A minibinder against tRNA-splicing endonuclease

The surface we want to cover is a β-strand, a neighbouring helix and the loop leading into that helix, with nonpolar side chains in the middle and charged ones around them. It belongs to the tRNA-splicing endonuclease from the TACK group of archaea, and our sequence may be just one domain of that protein.

Target: MIRAVLLGLRAVVFDREAARRLYASGYYGKPLGIPKPRGSNFDAPLELGLLETLHLLERGMLEVYDEEGHRVSVEEVRRRAERFIPKFELLYKVYRDLRDRGYVVRSGLKYGSDFAVYERGPGLEHAPYLVHVMRVDEEIDPLEIVRAGRLSHSVRKAFILALTGPRDTPIRYLLLKWSKP

Starting binder: REIRIKGKNYSNRDSLVAAALRLALELIEDYSVTIIIDDDKVYVDVFSGDGFRRYKLTIDDDGRVYIYDISR

A model of the two together, with the target as the first chain:
């Protein structure tokens, strides 16, 4: 069982072999101090965000401990994520669905989106799909969508709006394609 | 040239994208929908099982958007 230590809003896998295995299994997390690792052969701890941590806990792939060595429950990680991640319920719902469909789901922050989504993984593809998560009843400003889509156009992959709501509201994926640069 | 929506200035393309989004939201519950943006041309592609439709959206000088089924 892979073990992580919860340090504030991150969970860290310190065991190097476990870090490499977890990264190789689905490109979870980021090796500390290595912004662009070449494959899974790094020698560093692995840092996990709260969405990744919660997903791995719910899948039985991870155990989380606090700095005092006490086990941290799934419920405690969820409460922390709810408190500190804006629109957590929508984000985790989409994160989980995309992971369940077999995609690699990473932060889209550097692209101005909620997620960067890969079919196989970073470094194995030219560019990710960019996903922005919205409530289905949210008023949509077309200028914001056009601006977000320009960033995805520069990487020659589709821009996706994931439209959902709380609880059992289904997720709808709307694909936007910019034809040719 | 530009069209104001809710106190904002929108270009004709942005107005077409906004209209395409509204159409897509009506259809997405029942169909797979893709919006295609090709310079200042905007299309909405709709897939249902083995069926396919392409709608072209155009805008007139008054800022009104018209939707044409061009798949037939």
């Amino acid at each position: 069982m892979i073990r992580a230590v919860l340090l504030g809003l991150r969970a860290v896998v310190f065991d190097r072999e476990a870090a490499r295995r977890l990264y190789a299994s689905g490109y979870y997390g980021k090796p500390l101090g290595i912004p662009k690792p070449r494959g899974s052969n790094f020698d560093a701890p692995l840092e996990l965000g709260l969405l990744e941590t919660l997903h791995l806990l719910e899948r039985g792939m991870l155990e989380v401990y606090d700095e005092e060595g006490h086990r941290v429950s799934v419920e405690e990680v969820r409460r922390r994520a709810e408190r500190f991640i804006p629109k957590f319920e929508l984000l985790y719902k989409v994160y989980r669905d995309l992971r369940d469909r077999g995609y690699v789901v990473r932060s889209g922050l550097k692209y101005g989106s909620d997620f960067a989504v890969y079919e196989r993984g970073p470094g194995l593809e030219h560019a990710p799909y960019l996903v922005h998560v919205m409530r289905v009843d949210e008023e949509i400003d077309p200028l914001e969508i056009v601006r977000a889509g320009r960033l995805s156009h520069s990487v020659r992959k589709a821009f996706i709006l994931a439209l959902t709501g709380p609880r059992d509201t289904p997720i709808r994926y709307l694909l936007l394609k910019w034809s040719k640069p | 040239r530009e069209i104001r929506i809710k106190g904002k200035n929108y270009s004709n393309r942005d107005s077409l994208v906004a209209a395409a989004l509204r159409l897509a939201l009506e259809l997405i519950e029942d169909y797979s929908v893709t919006i295609i943006i090709d310079d200042d041309k905007v299309y909405v592609d709709v897939f249902s099982g083995d069926g396919f439709r392409r709608y072209k959206l155009t805008i007139d000088d008054d800022g009104r958007v018209y939707i044409y089924d061009i798949s037939r």

Every structure and binding effect here is predicted by computation, not measured in a laboratory.

The binder has 72 residues, so any higher residue number belongs to the target. Its first strand pairs with the target backbone at Leu175, Lys177 and Ser179, while its first helix lies across Ile140, Pro142, Ile145, Val146 and Leu174. Each candidate is made from, and compared with, the best design so far, which we call the baseline.

1. We begin with Glu29Arg, Val33Ala and Asp38Tyr. The binder's loop residue Glu29 grazes target Arg172, and on the first strand Val33 rests on Leu174 and Asp38 on Ser179. This candidate is a poorer predicted binder. It has no reliable placement on the target. A smaller side chain over Leu174 or a positive charge near Arg172 could be responsible, but we cannot separate the mutations.

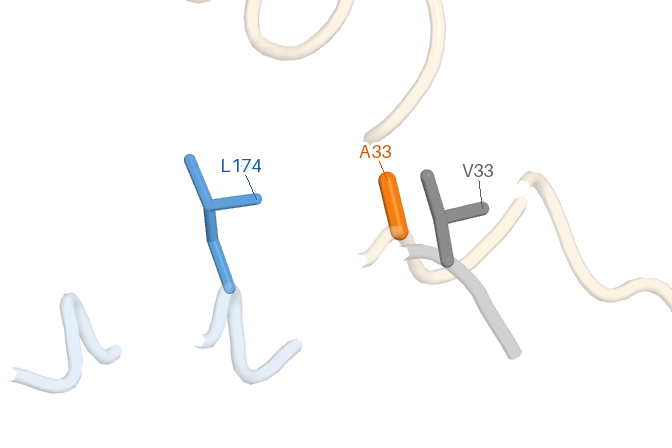
Val33Ala beside target Leu174, with the old side chain in gray, the new one in orange and the target in blue. Only one of the repeated predictions is pictured each time, with dashes for its possible hydrogen bonds; the text goes by what most predictions agree on, which may be fewer bonds.

2. Arg13Tyr changes a residue of the first helix whose positive charge lies close to that of target Arg150. Predicted binding stays about the same, and we keep the baseline. The tyrosine lies against Arg150 and hydrogen-bonds to it. That looks more comfortable than two like charges, so the contacts leave the lack of benefit unexplained.

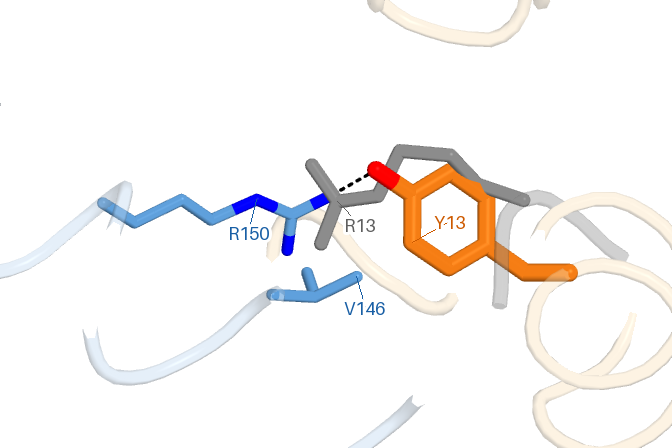
Arg13Tyr with target Val146 and Arg150.

3. Val17Ile, Ala24Thr and Ile28Leu all fall on the first helix, where Val17 meets target Val146, Ala24 meets Leu174, and Ile28 touches Arg172 and Leu174. The modelled interface deteriorates sharply. No dependable bound arrangement emerges. The mutations look mild, but extra bulk at 17 or 24 may be more than a closely fitted helix can accommodate.

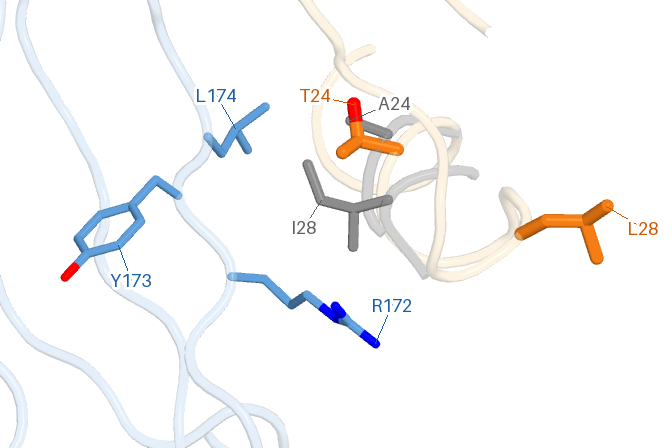
Ile28Leu and Ala24Thr, overlaid on the baseline's pose, with target Arg172, Tyr173 and Leu174.

4. Arg1Leu takes us to the binder's N-terminus, where the arginine makes no lasting contact with the target. The candidate is predicted to bind more tightly and becomes the baseline. Leu1 settles on target Val136, and binder Ile3 gains contact with Leu163, although Ile36 loses its packing on Lys177. A nonpolar side chain probably helps fasten this loose end to a nonpolar patch.

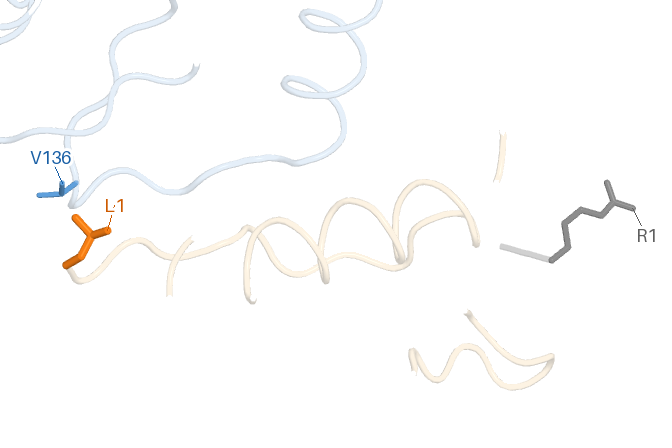
Arg1Leu beside target Val136, with the earlier binder overlaid on the new pose.

5. Asp14Glu and Glu29Asp lengthen one acidic side chain and shorten another. Asp14, in the first helix, touches target Leu143, while the loop's Glu29 only brushes Arg172. The modelled interface improves, and we carry both forward. Glu14 stays on Leu143 and Asp29 forms a salt bridge with Arg172; binder Val17 also gains Ile145 as Leu21 loses Pro142. The salt bridge is a plausible reason, though the two mutations arrive together.

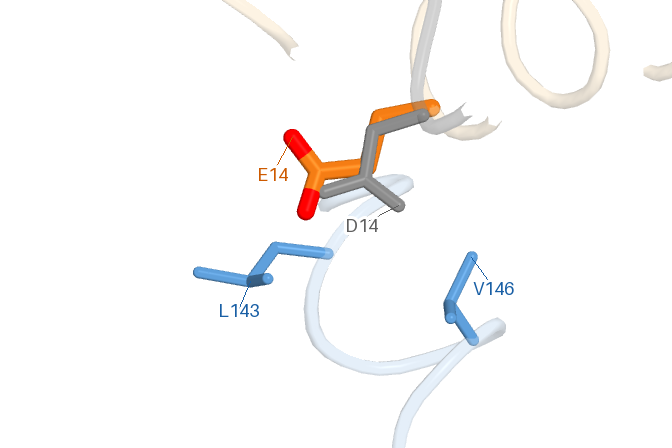
Asp14Glu with target Leu143 and Val146.

6. Now consider Ile37Tyr, on the first strand. The isoleucine lies against target Trp178 and makes backbone hydrogen bonds with Lys177 and Ser179. We get a better predicted binder and a new baseline. Tyr37 keeps those interactions, reaches Ile145, Gly149 and Leu176, and hydrogen-bonds to the Ile145 backbone. Nearby, binder Asp38 meets Trp178 and Asp39 forms a salt bridge with Arg150. In this setting, the ring may help by spanning the target's strand and helix.

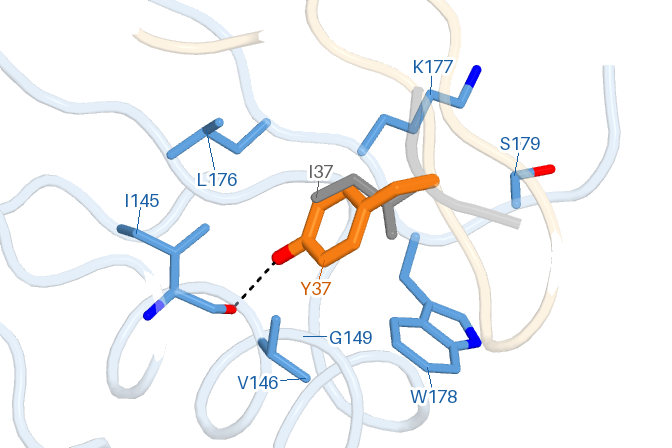
Ile37Tyr among target Ile145, Gly149, Leu176, Lys177, Trp178 and Ser179.

7. Glu2Pro comes with Tyr43Arg. Glu2, in the N-terminal loop, scarcely touches target Val136, and Tyr43, on the second strand, rests against Pro181. This candidate is predicted to bind far more weakly. Its position on the target is uncertain, so we can only suggest causes: proline may constrain the loop unfavourably, or arginine may be a poor substitute for an aromatic ring against Pro181.

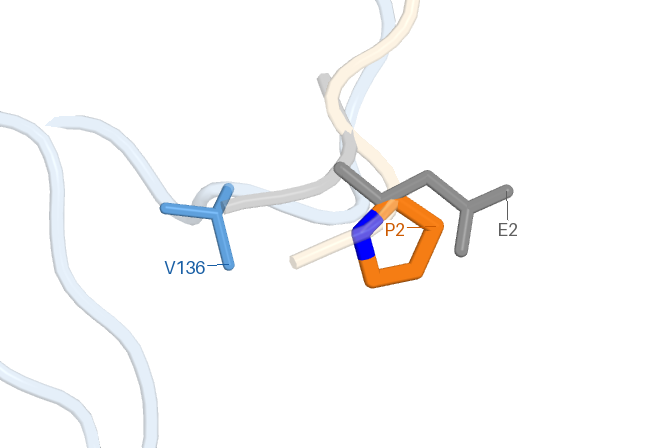
Glu2Pro beside target Val136.

8. Ala18Met enlarges a residue of the first helix that sits on target Pro142. The result is a much poorer predicted binder. Met18 still touches Pro142, and binder Tyr37 gains a hydrogen bond to the Gly149 backbone, but Val17 loses Pro142 and Arg13 loses Val146. The likely reading is that the long side chain props its helical neighbours away from the target.

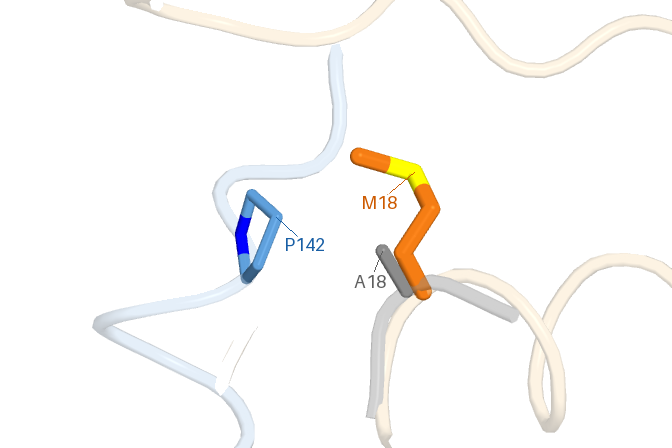
Ala18Met beside target Pro142.

9. Next come Glu2Phe, Leu21Asp and Ala24Ser. Glu2 grazes target Val136, and in the first helix Leu21 covers Ile140 and Pro142 while Ala24 faces Leu174. The modelled interface deteriorates severely. The binder cannot be placed with confidence. Burying a charge or a hydroxyl group against nonpolar residues means giving up water without a replacement partner, so the helix mutations are the natural suspects.

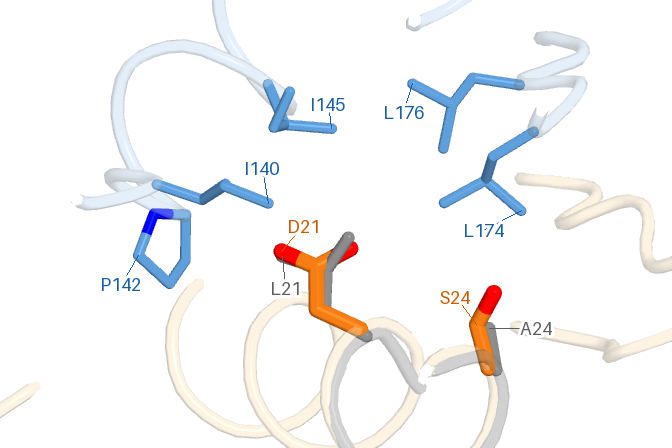
Leu21Asp and Ala24Ser, overlaid on the baseline's pose, with target Ile140, Pro142, Ile145, Leu174 and Leu176.

10. Tyr10Phe is paired with Thr34Tyr. The loop's Tyr10 lies on target Pro142 and hydrogen-bonds to Asp141, and the strand's Thr34 touches Leu175 and Lys177. Binding is predicted to be weaker. Phe10 keeps only Pro142, and Tyr34 only Leu175. Binder Val33 loses Leu174, although Ile36 gains Lys177 and Tyr37 bonds to the Gly149 backbone. Either the missing hydroxyl at 10 or a disturbed strand could account for the decline.

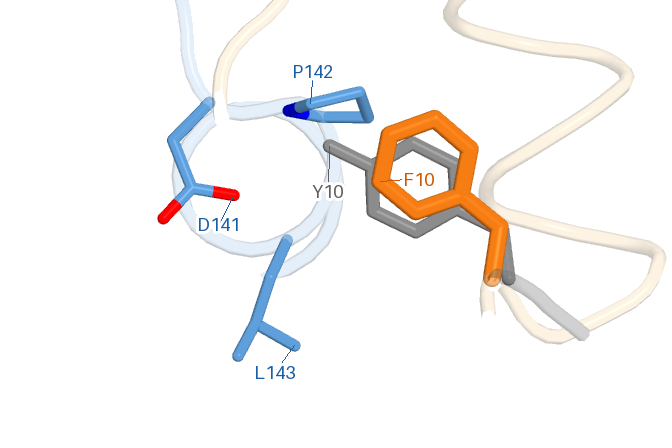
Tyr10Phe with target Asp141, Pro142 and Leu143.

11. Thr34His changes only that strand threonine, which lies against target Leu175 and Lys177. The candidate is a far poorer predicted binder. His34 keeps both contacts and even hydrogen-bonds to Lys177, which binder Ile36 now touches too. But Tyr37 loses its hold on Ile145 and Gly149, suggesting that a larger residue at 34 upsets the fit farther along the strand.

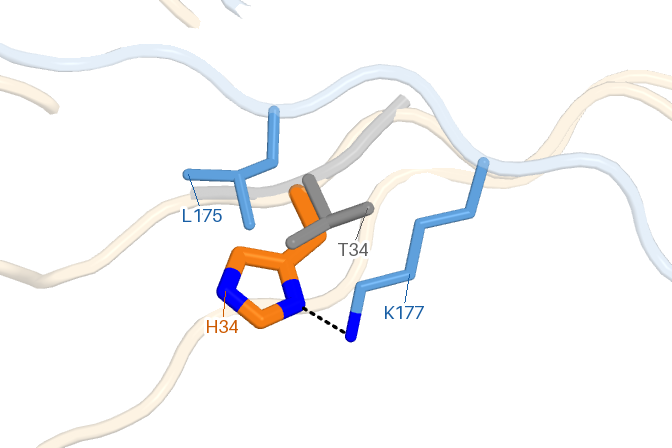
Thr34His with target Leu175 and Lys177.

12. Here we have Ile3Thr, Ile5Val and Ile28Leu. In the N-terminal loop, Ile3 touches target Val136, Ile140 and Leu163, and Ile5 touches Pro142; the helix's Ile28 meets Arg172 and Leu174. The modelled interface improves, and all three enter the baseline. Thr3 keeps Ile140 and hydrogen-bonds to the Val136 backbone through both its backbone and its side chain, while Val5 and Leu28 keep the old partners. Binder Glu2 gains Val136 and Asp137 and Leu25 gains Ile140, though Asp39 loses its salt bridge. A better anchored loop may explain the gain. Leu28 is tolerated here, which points suspicion in candidate 3 toward positions 17 and 24.

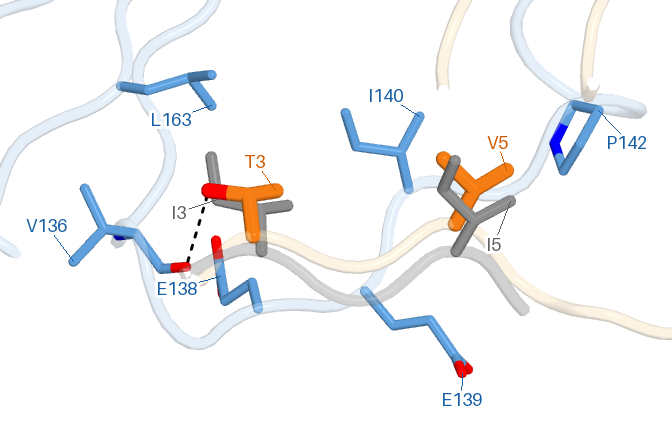
Ile3Thr and Ile5Val with target Val136, Ile140, Pro142 and Leu163.

13. Lys8Gly accompanies Tyr37Ile. The loop's Lys8 has no persistent target contact by now, whereas Tyr37 pairs with the target strand, bonds to the Ile145 backbone and touches Gly149, Leu176, Lys177 and Trp178. This candidate is predicted to bind more tightly, so we keep both mutations. Gly8 makes no steady contact either, and Ile37 retains just the strand pairing and Trp178. The contacts do not explain the gain. Glycine might ease the loop's conformation, but we cannot credit either mutation alone.

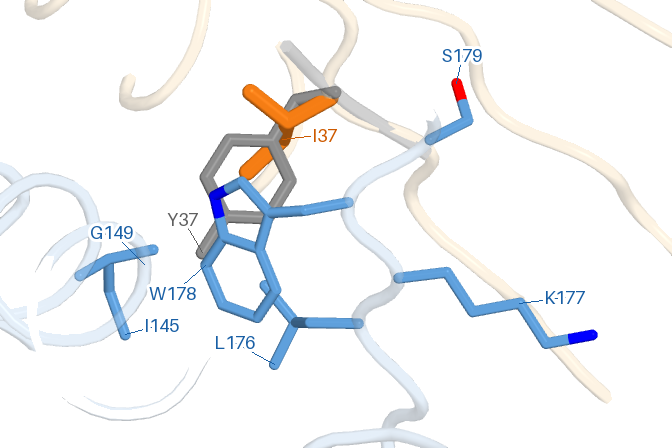
Tyr37Ile among target Ile145, Gly149, Leu176, Lys177, Trp178 and Ser179.

14. Take Ser11Asn, Asp29Glu and Asp38Tyr together. In the loops, Ser11 has no stable target partner and Asp29 forms the salt bridge with Arg172; the strand's Asp38 skims Ser179 and Pro181. Predicted binding is essentially unchanged, and the baseline stands. Asn11 finds no partner, Glu29 only grazes Arg172, Tyr38 rests on Ser179, and binder Leu1 loses Val136. Gains and losses may cancel, and the salt bridge appears dispensable here.

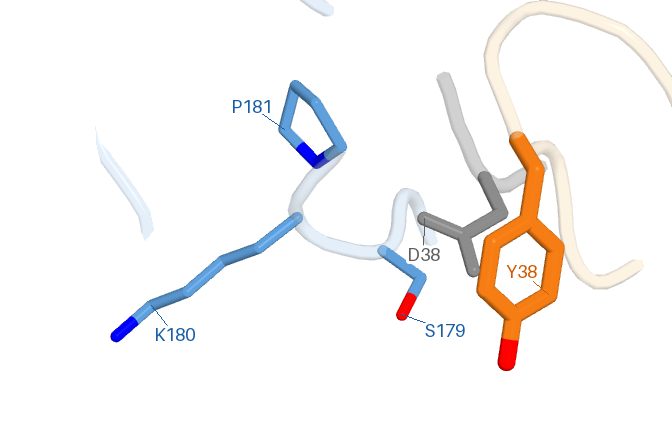
Asp38Tyr with target Ser179, Lys180 and Pro181.

15. Ala18Ile and Leu28Lys bring us back to the first helix, where Ala18 sits on target Pro142 and Leu28 on Arg172 and Leu174. The modelled interface deteriorates greatly. Ile18 still meets Pro142, but Lys28 loses the packing and, like binder Ala24 and Leu27, hydrogen-bonds to Arg172 through its backbone. Glu2 also leaves Val136 and Asp137. The binder seems to shift, perhaps from crowding at 18, like charges at 28, or both.

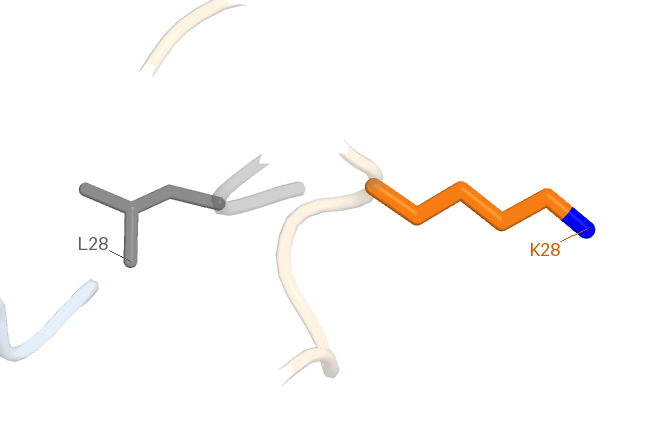
Leu28Lys, with the earlier binder overlaid on the new pose and no target residue near enough to draw.

16. Leu21Lys is combined with Ile36Glu. The helix's Leu21 covers target Ile140 and Pro142, and the strand's Ile36 lightly touches Lys177 and Ser179. The candidate is predicted to bind much more weakly. There is no trustworthy bound structure to inspect. As in candidate 9, a charge at 21 probably suits the nonpolar surface badly, although neither candidate tests that change alone.

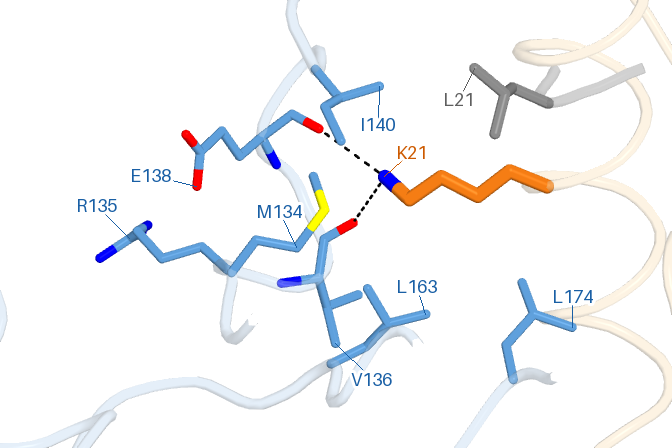
Leu21Lys with target Val136, Ile140, Leu163 and Leu174.

The best design overall is candidate 13, a far better predicted binder than the start, with a confidently modelled interface. It carries Arg1Leu, Ile3Thr, Ile5Val, Lys8Gly, Asp14Glu, Ile28Leu and Glu29Asp, with position 37 back at isoleucine.

Final binder: LETRVKGGNYSNRESLVAAALRLALELLDDYSVTIIIDDDKVYVDVFSGDGFRRYKLTIDDDGRVYIYDISR

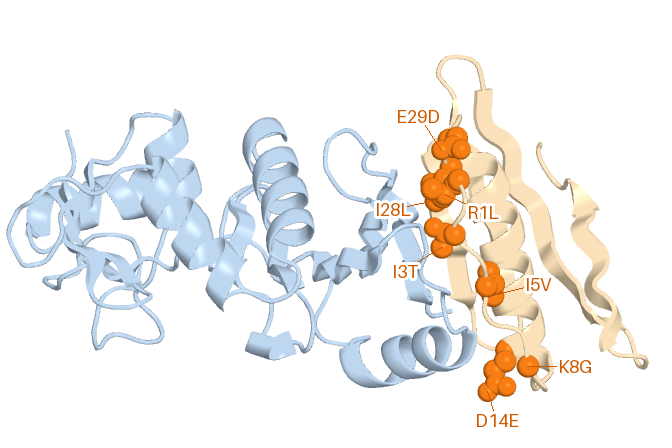
The final complex, with the target in pale blue, the binder in pale orange and side chains that differ from the start as orange spheres.

So what does this target want? The predictions favor a binder strand, positions 33 to 37, that pairs with the backbone of target Leu175, Lys177 and Ser179 and sets nonpolar side chains on Leu174, Leu176 and Trp178. Threonine suits position 34, and 37 accommodates isoleucine or tyrosine. Alongside, they favor a close-fitting helix, with alanine at 18 and 24 against target Pro142 and Leu174, and aliphatic residues at 17, 21, 25 and 28.

At the edges, the predictions favor a leucine at binder position 1 on target Val136, followed by a loop that hydrogen-bonds to the backbone of Val136 and Ile140. Threonine at 3 and aspartate at 29, opposite Arg172, both belong to improved designs, though neither is tested alone.

The clearest things to avoid, each seen in a single mutation, are a large residue such as methionine at 18 and histidine at 34. With less certainty, the combined mutations also argue against charge at 21 or 28 and against larger, polar side chains at 24.